The starting design is a nanobody (VHH) set against a helical face of a STAS-like domain-containing protein from a Hyphomicrobiales bacterium.

Target: MIRVLDIVPSADTTEQGLALLTHLLRGLRQEGDVVISFDGLRTATPSFVNASFVELLRDYPLEEIKRRVKVVKSTRLINEVIKERLFREAKLRAA

Starting nanobody: QVQLQESGGGLVQAGGSLRLSCAASGNFDPNDIMGWYRQAPGKEREFVAAILSSGRAFYADSVKGRFTISRDNAKNTVYLQMNSLKPEDTAVYYCASNFPRYWGQGTQVTVSS

Predicted structure:
Amino acid sequence: MIRVLDIVPSADTTEQGLALLTHLLRGLRQEGDVVISFDGLRTATPSFVNASFVELLRDYPLEEIKRRVKVVKSTRLINEVIKERLFREAKLRAA
Amino acid sequence: QVQLQESGGGLVQAGGSLRLSCAASGNFDPNDIMGWYRQAPGKEREFVAAILSSGRAFYADSVKGRFTISRDNAKNTVYLQMNSLKPEDTAVYYCASNFPRYWGQGTQVTVSS
Repeated sequence: MIRVLDIVPSADTTEQGLALLTHLLRGLRQEGDVVISFDGLRTATPSFVNASFVELLRDYPLEEIKRRVKVVKSTRLINEVIKERLFREAKLRAA
Repeated sequence: QVQLQESGGGLVQAGGSLRLSCAASGNFDPNDIMGWYRQAPGKEREFVAAILSSGRAFYADSVKGRFTISRDNAKNTVYLQMNSLKPEDTAVYYCASNFPRYWGQGTQVTVSS
């Protein structure tokens, strides 16, 4: 399990998103699921989400990301940003 | 254990250019994100640029359009081409791997007006 606040002080910037992306890519290169905890965070920006979760679409199909990347201890706001940005980018890449 | 060696820093006039290099060795994962930070005296380190093993790059707004990060995966080396330099770019530039966990010793860039 990877806790976002153990890696970065907030979920606000592209740089912070890239720090999380380092862990996501390493986890996805191994077998099994990657569990990301947003414990202690109430929000995440589009910049953070784009540079972390959305960037995965360059290497992994949406259905694999949905199956293997588990978000826990999150908020409705964080979940909606992640979902909206992922689905938007996945549609653009399929076109 | 990863070893990062920066080079290419120096003194340059405003409007000039420099190219920084960072060679990675030791227990380096070639799939790692690599990047550059900088730190000016009395300020916190700030993000400059990062590059994925695929070659996809990300930049801080303050350097976008002036700096270009690139990567030679065969040499485990990342480069930062810095154009149109300003006095505000004066800092120690640090290479990072396992972004942003491991850091080099830094190389000084000084831009005179």

Residues are numbered sequentially along each chain, not by an antibody scheme. All structures and changes in binding described here come from computation, and none has been checked by experiment.

In the binder's CDR1, D29 forms a salt bridge with target R29, N31 lies against that same arginine, and I33 touches target L21. From CDR2, L52, R56 and F58 cover a patch around target L18, L21 and E55. CDR3 uses N98, F99 and P100 to reach target residues from E15 to R26. Framework residues Y37 and F47 meet target E15, with Y37 making a hydrogen bond. This design is the first lead.

## Mutant 1: N31I and F99Q

Binder N31 rests against target R29, while F99 contacts target E15 and L18 and hydrogen-bonds to T22 through its backbone. With both swapped, computed binding goes down sharply. The model cannot place the mutant reliably. Losing the aromatic contact with L18 may matter in this setting, but the two swaps cannot be judged separately.

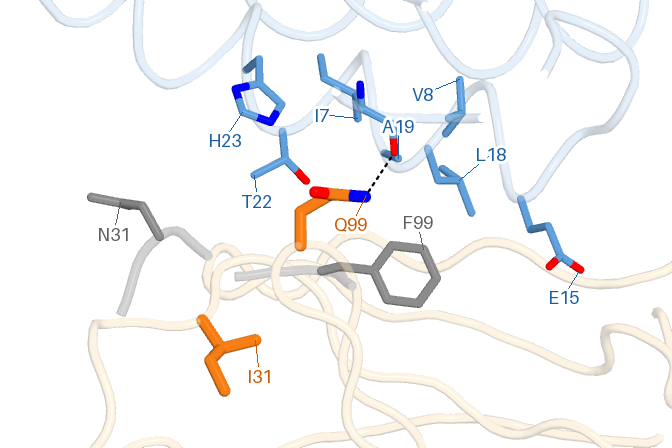
F99Q and N31I with target residues including E15, L18 and T22, showing old side chains in gray, new ones in orange and the target's in blue. Dashes in these pictures mark polar contacts in a single prediction; the text goes by what most predictions agree on, which may be fewer bonds.

## Mutant 2: R56N

Binder R56 forms a salt bridge with target E55 but also presses against the like-charged R58. Asparagine here is predicted to impair binding. It hydrogen-bonds to E55 and still touches R58. On this background, relief from repulsion apparently does not repay the lost salt bridge.

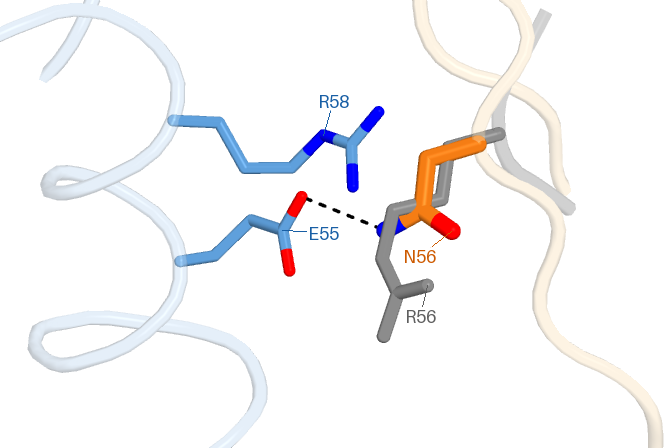
R56N beside target E55 and R58.

## Mutant 3: N31I, L52P and R56N

The swaps at 31 and 56 return, joined by one at binder L52, which contacts target L21 and E55. The combination is a better predicted binder and becomes the current lead.

I31 reaches target L25 as well as R29, P52 keeps the leucine's partners, and N56 hydrogen-bonds to both E55 and R58. Binder D29 gains a salt bridge to target R26, I33 reaches L18, and S54 bonds to E55. F99 loses its backbone bond, and P100 eases away from target A19. Since R56N alone was unfavorable, its effect seems to depend on its neighbors. Proline may reshape CDR2 to suit it, though no single swap can take the credit.

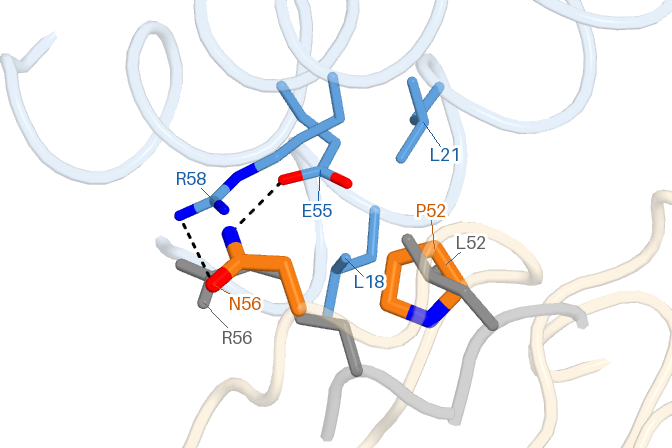
R56N and L52P with target L18, L21, E55 and R58.

## Mutant 4: N98F

Binder N98 hydrogen-bonds to target R26. Replacing it with phenylalanine is expected to reduce affinity greatly. F98 settles against target L18, while F99 leaves that leucine for T22 and H23 and makes a backbone bond to R26. Adjacent phenylalanines may compete for L18, although the contacts do not clearly account for so large a drop.

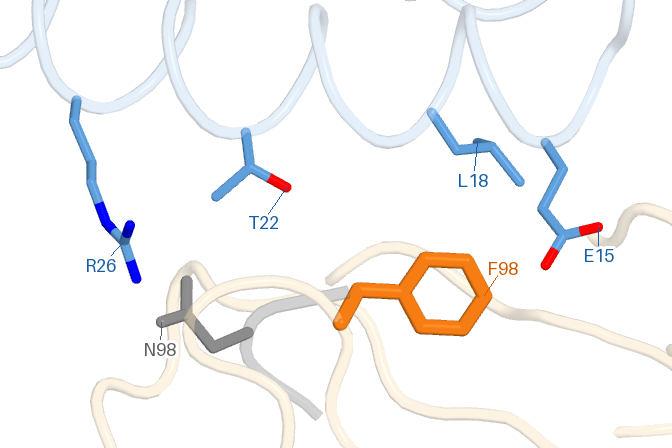
N98F with target E15, L18, T22 and R26.

## Mutant 5: A50F

Binder A50, in CDR2, only grazes target L18. Phenylalanine in its place makes a much poorer predicted binder, with no dependable docked arrangement. The space beside alanine is probably too small for a ring.

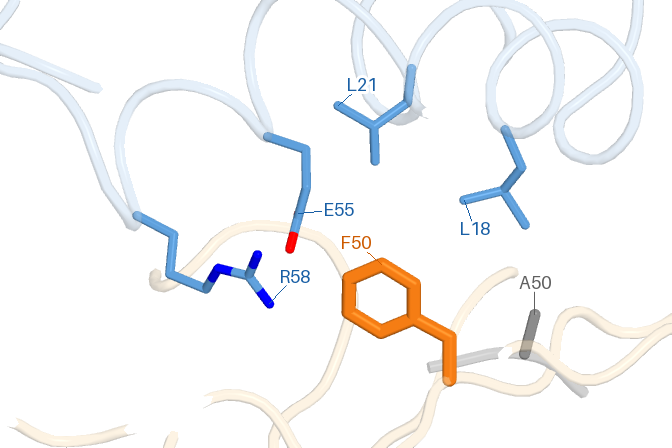
A50F with target L18, L21, E55 and R58.

## Mutant 6: N56D

The amide of binder N56 hydrogen-bonds to target E55 and R58. With aspartate, computed binding falls steeply, and the complex is no longer modelled with confidence. Aspartate is similar in size, but it removes the side chain's hydrogen-bond donor and would put a negative charge beside E55, which likely outweighs any attraction to R58.

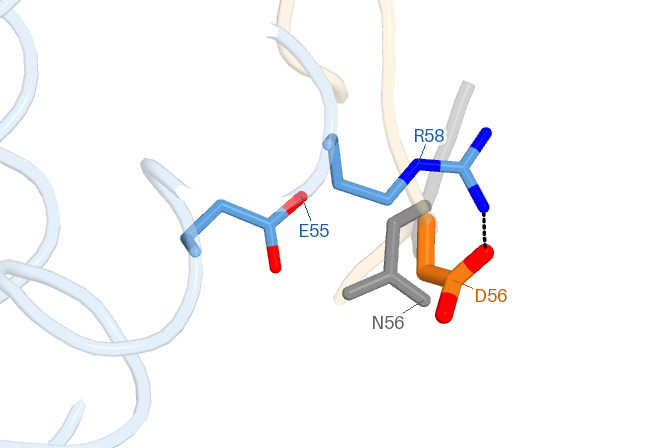
N56D beside target E55 and R58.

## Mutant 7: P100L

In the current lead, binder P100 just brushes target A19. Leucine is predicted to impair binding severely. It makes only slight contact with target E15, while N98 loses its bond to R26 and F99 comes off L18. Proline's restricted backbone may be what keeps these CDR3 neighbors in position.

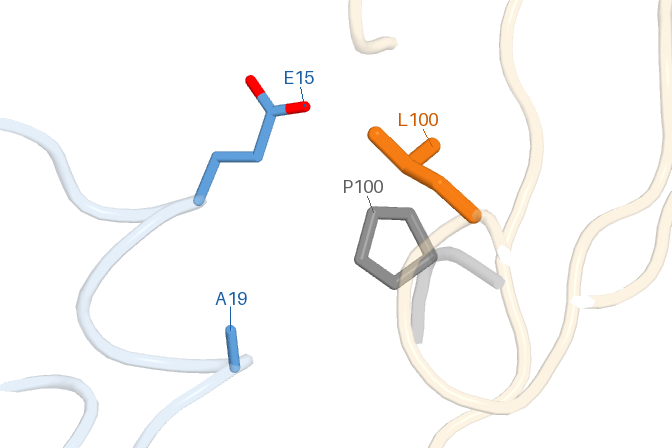
P100L with target E15 and A19.

## Mutant 8: F99Q

Binder F99 lies against target E15 and L18, and this time it is swapped alone. Computed binding goes up, so Q99 is carried forward in the current lead.

Glutamine occupies a different spot, along target A19, T22 and H23, with a hydrogen bond to H23 and a backbone bond to R26. Binder D32 trades a salt bridge with R26 for a hydrogen bond to T22, and D29 moves closer against R26. N98 loses its bond to R26, and F47 leaves L18. The amide seems well suited to this more polar stretch of helix. Mutant 1 carried the same swap without P52 and N56, so its benefit may depend on the altered CDR2.

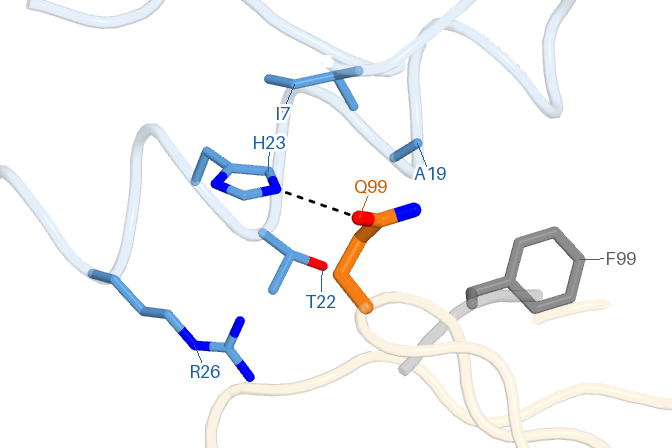
F99Q with target A19, T22, H23 and R26, the old binder superimposed on the new pose.

## Mutant 9: P52R and N56Q

Binder P52 sits against target L21 and E55, and N56 bridges E55 and R58. Lengthening both side chains is expected to reduce affinity considerably. No convincing pose emerges. Arginine may crowd the site by L21, or glutamine may overshoot the asparagine's partners.

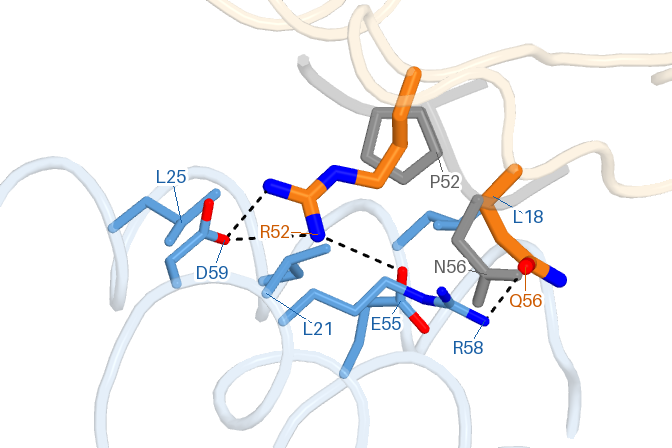
P52R and N56Q with target L18, L21, E55 and R58.

## Mutant 10: D29E, P52V and F58G

Binder D29 forms salt bridges with target R26 and R29, P52 contacts L21 and E55, and F58 spans T14, L18, A51 and E55. The triple mutant is a far poorer predicted binder, and its placement is uncertain. Removing the broad ring of F58 is a plausible cause, though the other swaps may contribute.

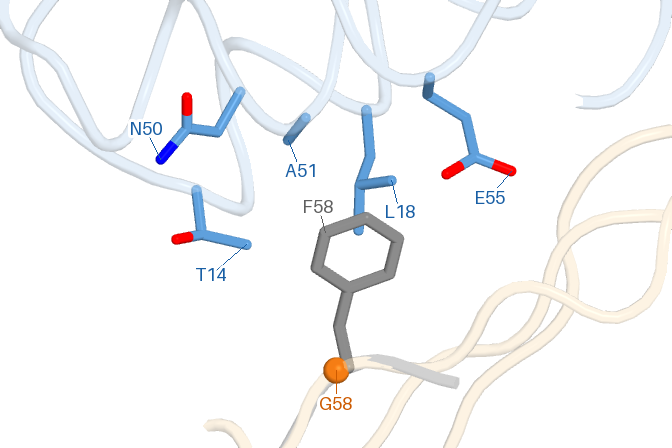
F58G with target T14, L18, A51 and E55, the mutant overlaid on the earlier design's pose.

## Mutant 11: I33V and N98F

Binder I33 touches target L18 and L21, while N98 now only skims L18, A19 and T22. Together the swaps are predicted to improve binding, and both enter the current lead.

V33 keeps L18 but lets go of L21, and F98 also rests on L18. Unlike in mutant 4, position 98 has no hydrogen bond to lose and no phenylalanine next door, so its ring may fill the role F99 vacated. The smaller valine might also make room, but the shares of the two swaps are unknown.

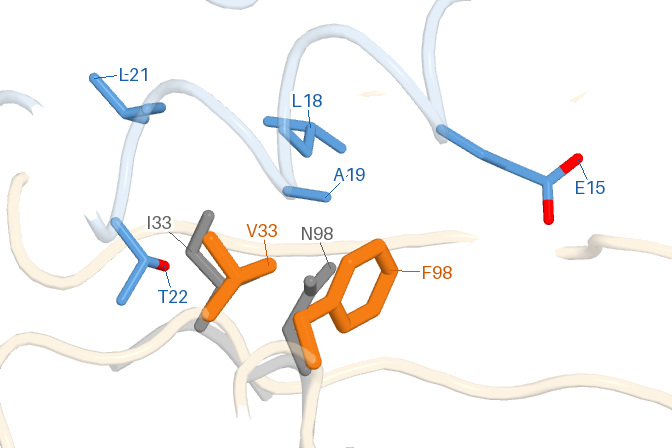
I33V and N98F with target E15, L18, A19, L21 and T22.

## Mutant 12: D29T, I31Q and N56R

Binder D29 pairs with target R26 and R29, I31 lies across those arginines and L25, and N56 bonds to E55 and R58. After these swaps, computed binding drops a long way.

Neither T29 nor Q31 holds a lasting contact. R56 restores the salt bridge to E55, along with the unfavorable closeness to R58. Binder R101 gains a salt bridge to target E15, but D32 loses its bond to T22 and P52 leaves E55. The new ion pairs apparently cannot make up for the loosened CDR1.

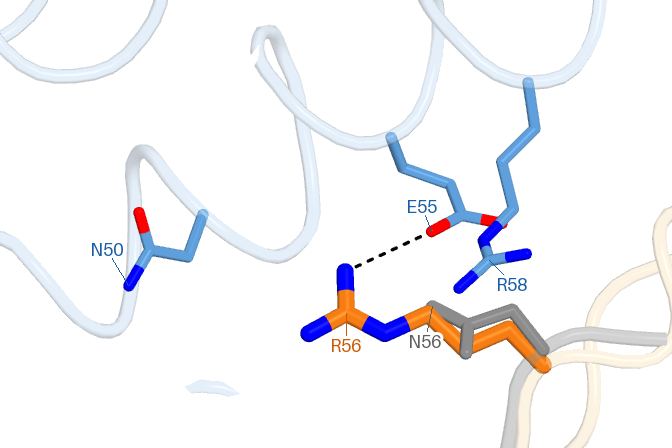
N56R with target N50, E55 and R58.

## Mutant 13: D29Y, D32Q and S54Y

Here the swaps replace binder D29 at the target's R26 and R29, D32 with its bond to T22, and S54, which bonds to E55 and touches R58. The result is a much poorer predicted binder that the model cannot dock with any certainty. Losing negative charge near the arginines and adding bulk at a small polar position could both be responsible.

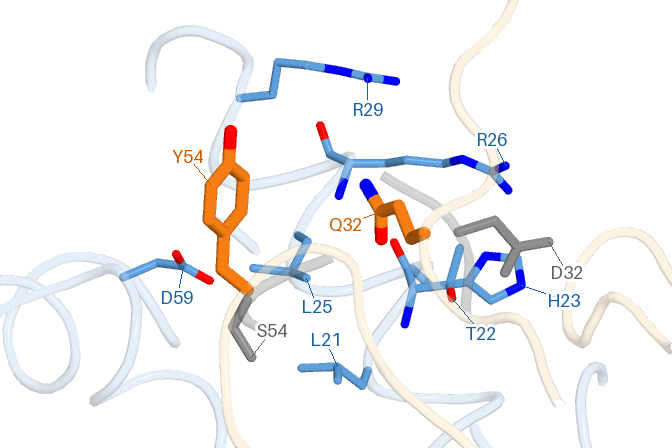
S54Y and D32Q with target residues including T22, R26, R29 and D59, the mutant overlaid on the earlier design's pose.

## Mutant 14: D32E and S54D

Binder D32 and S54 make short-reach hydrogen bonds to target T22 and E55, respectively. This pair of swaps is predicted to impair binding heavily, and leaves the pose unresolved. D54 would bring a negative charge toward E55, echoing N56D, while E32 may be too long for the bond to T22.

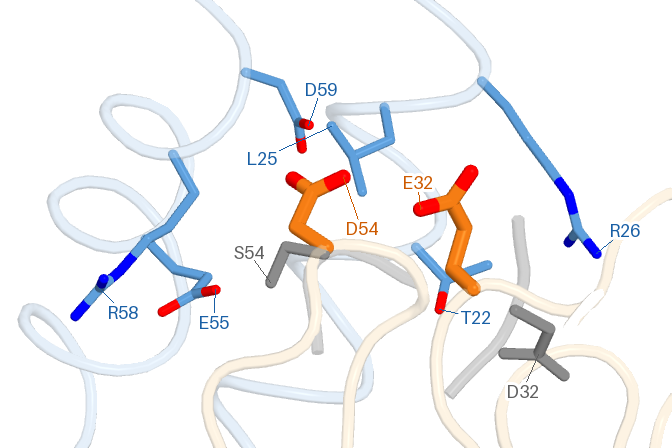
S54D and D32E with target T22, R26, E55, R58 and D59, the mutant overlaid on the earlier design's pose.

## Mutant 15: I31V

Binder I31 lies across target L25, R26 and R29. With valine, computed binding is essentially unchanged, and the current lead keeps isoleucine. V31 makes only light contact with those residues and T22, suggesting that a snug fit here is not critical.

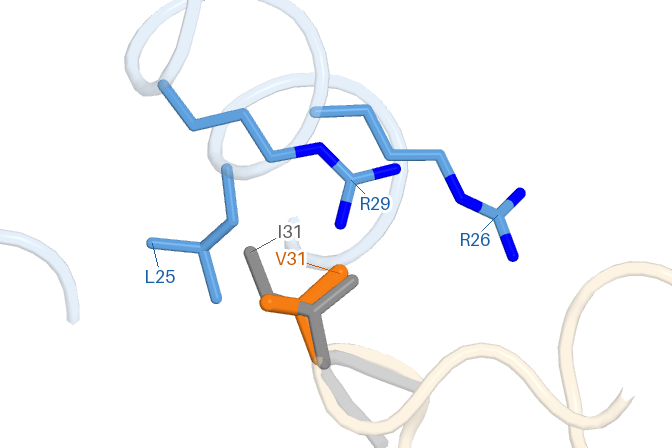
I31V with target L25, R26 and R29.

## Mutant 16: D29Y

Binder D29, salt-bridged to target R26 and R29, is now swapped alone. Tyrosine is expected to reduce affinity markedly. It finds no stable partner, and I31 loses its hold on L25, R26 and R29. Binder D32 picks up target L25 and a salt bridge to R29, and V33 reaches T22, evidently without compensating. The aspartate appears to anchor CDR1 at the arginine pair.

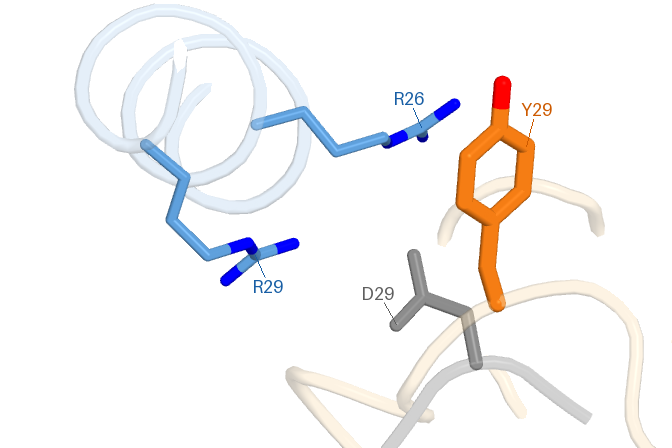
D29Y beside target R26 and R29.

## Mutant 17: D32N, S54N and N56Y

Binder D32 hydrogen-bonds to target T22, S54 to E55, and N56 to both E55 and R58. Computed binding goes down substantially with all three replaced. N32 only grazes T22 and R26, while N54 and Y56 lean on R58 without hydrogen bonding. D29 also sits less closely against R26, and P52 leaves E55. The loss of the polar network is the likely cause, though it cannot be assigned to one swap.

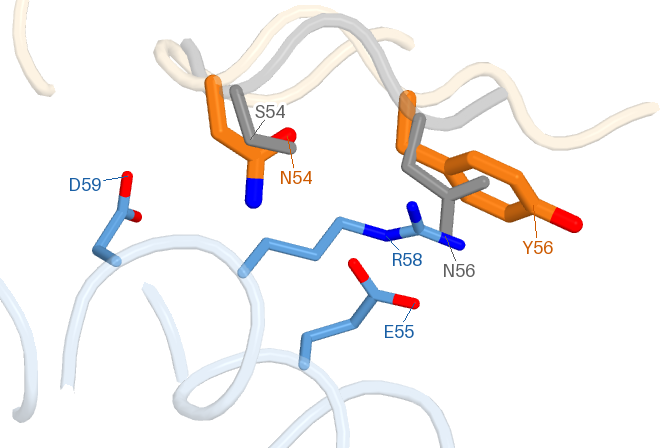
S54N and N56Y with target E55, R58 and D59.

## The resulting design

The best design overall is mutant 11, which carries N31I, I33V, L52P, R56N, N98F and F99Q. It is a far better predicted binder than the start, and its interface is modelled with confidence.

Final nanobody: QVQLQESGGGLVQAGGSLRLSCAASGNFDPIDVMGWYRQAPGKEREFVAAIPSSGNAFYADSVKGRFTISRDNAKNTVYLQMNSLKPEDTAVYYCASFQPRYWGQGTQVTVSS

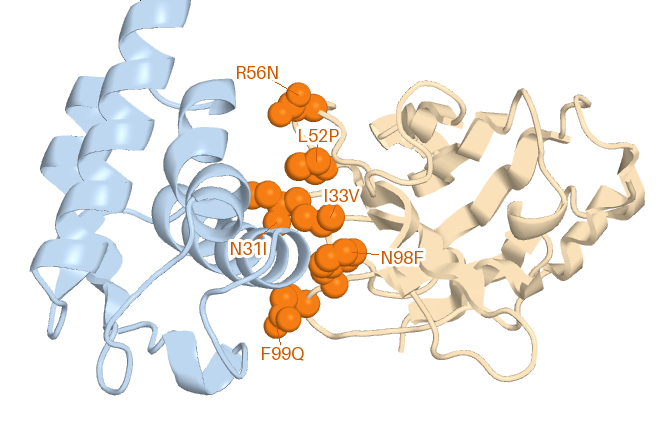
The whole final complex, with the target in pale blue, the binder in pale orange and side chains that differ from the start as orange spheres.

## What this target wants

The predictions favor nonpolar cover for target L18, supplied by binder V33, F58 and F98, with polar contacts around it. At target R26 and R29 they favor an acidic anchor, D29, beside a branched nonpolar residue at 31, where isoleucine and valine do about equally well. Along target T22 and H23, the preferred hydrogen-bond partners are binder D32 and Q99. At target E55 and R58, the favored arrangement is small, neutral and polar, with binder S54 and N56 accompanied by P52. Framework Y37 and F47 contact target E15 in both the starting and final designs, but were never varied.

The predictions argue against negative charge facing target E55, a large ring at binder position 50, tyrosine in place of D29, and leucine in place of P100. Combinations that enlarge the residues at 52, 54 or 56, or strip the ring from F58, also fare badly. Finally, they favor judging swaps in context: R56N, F99Q and N98F each appear first in a poorer predicted binder and later, with different neighbors, in a better one.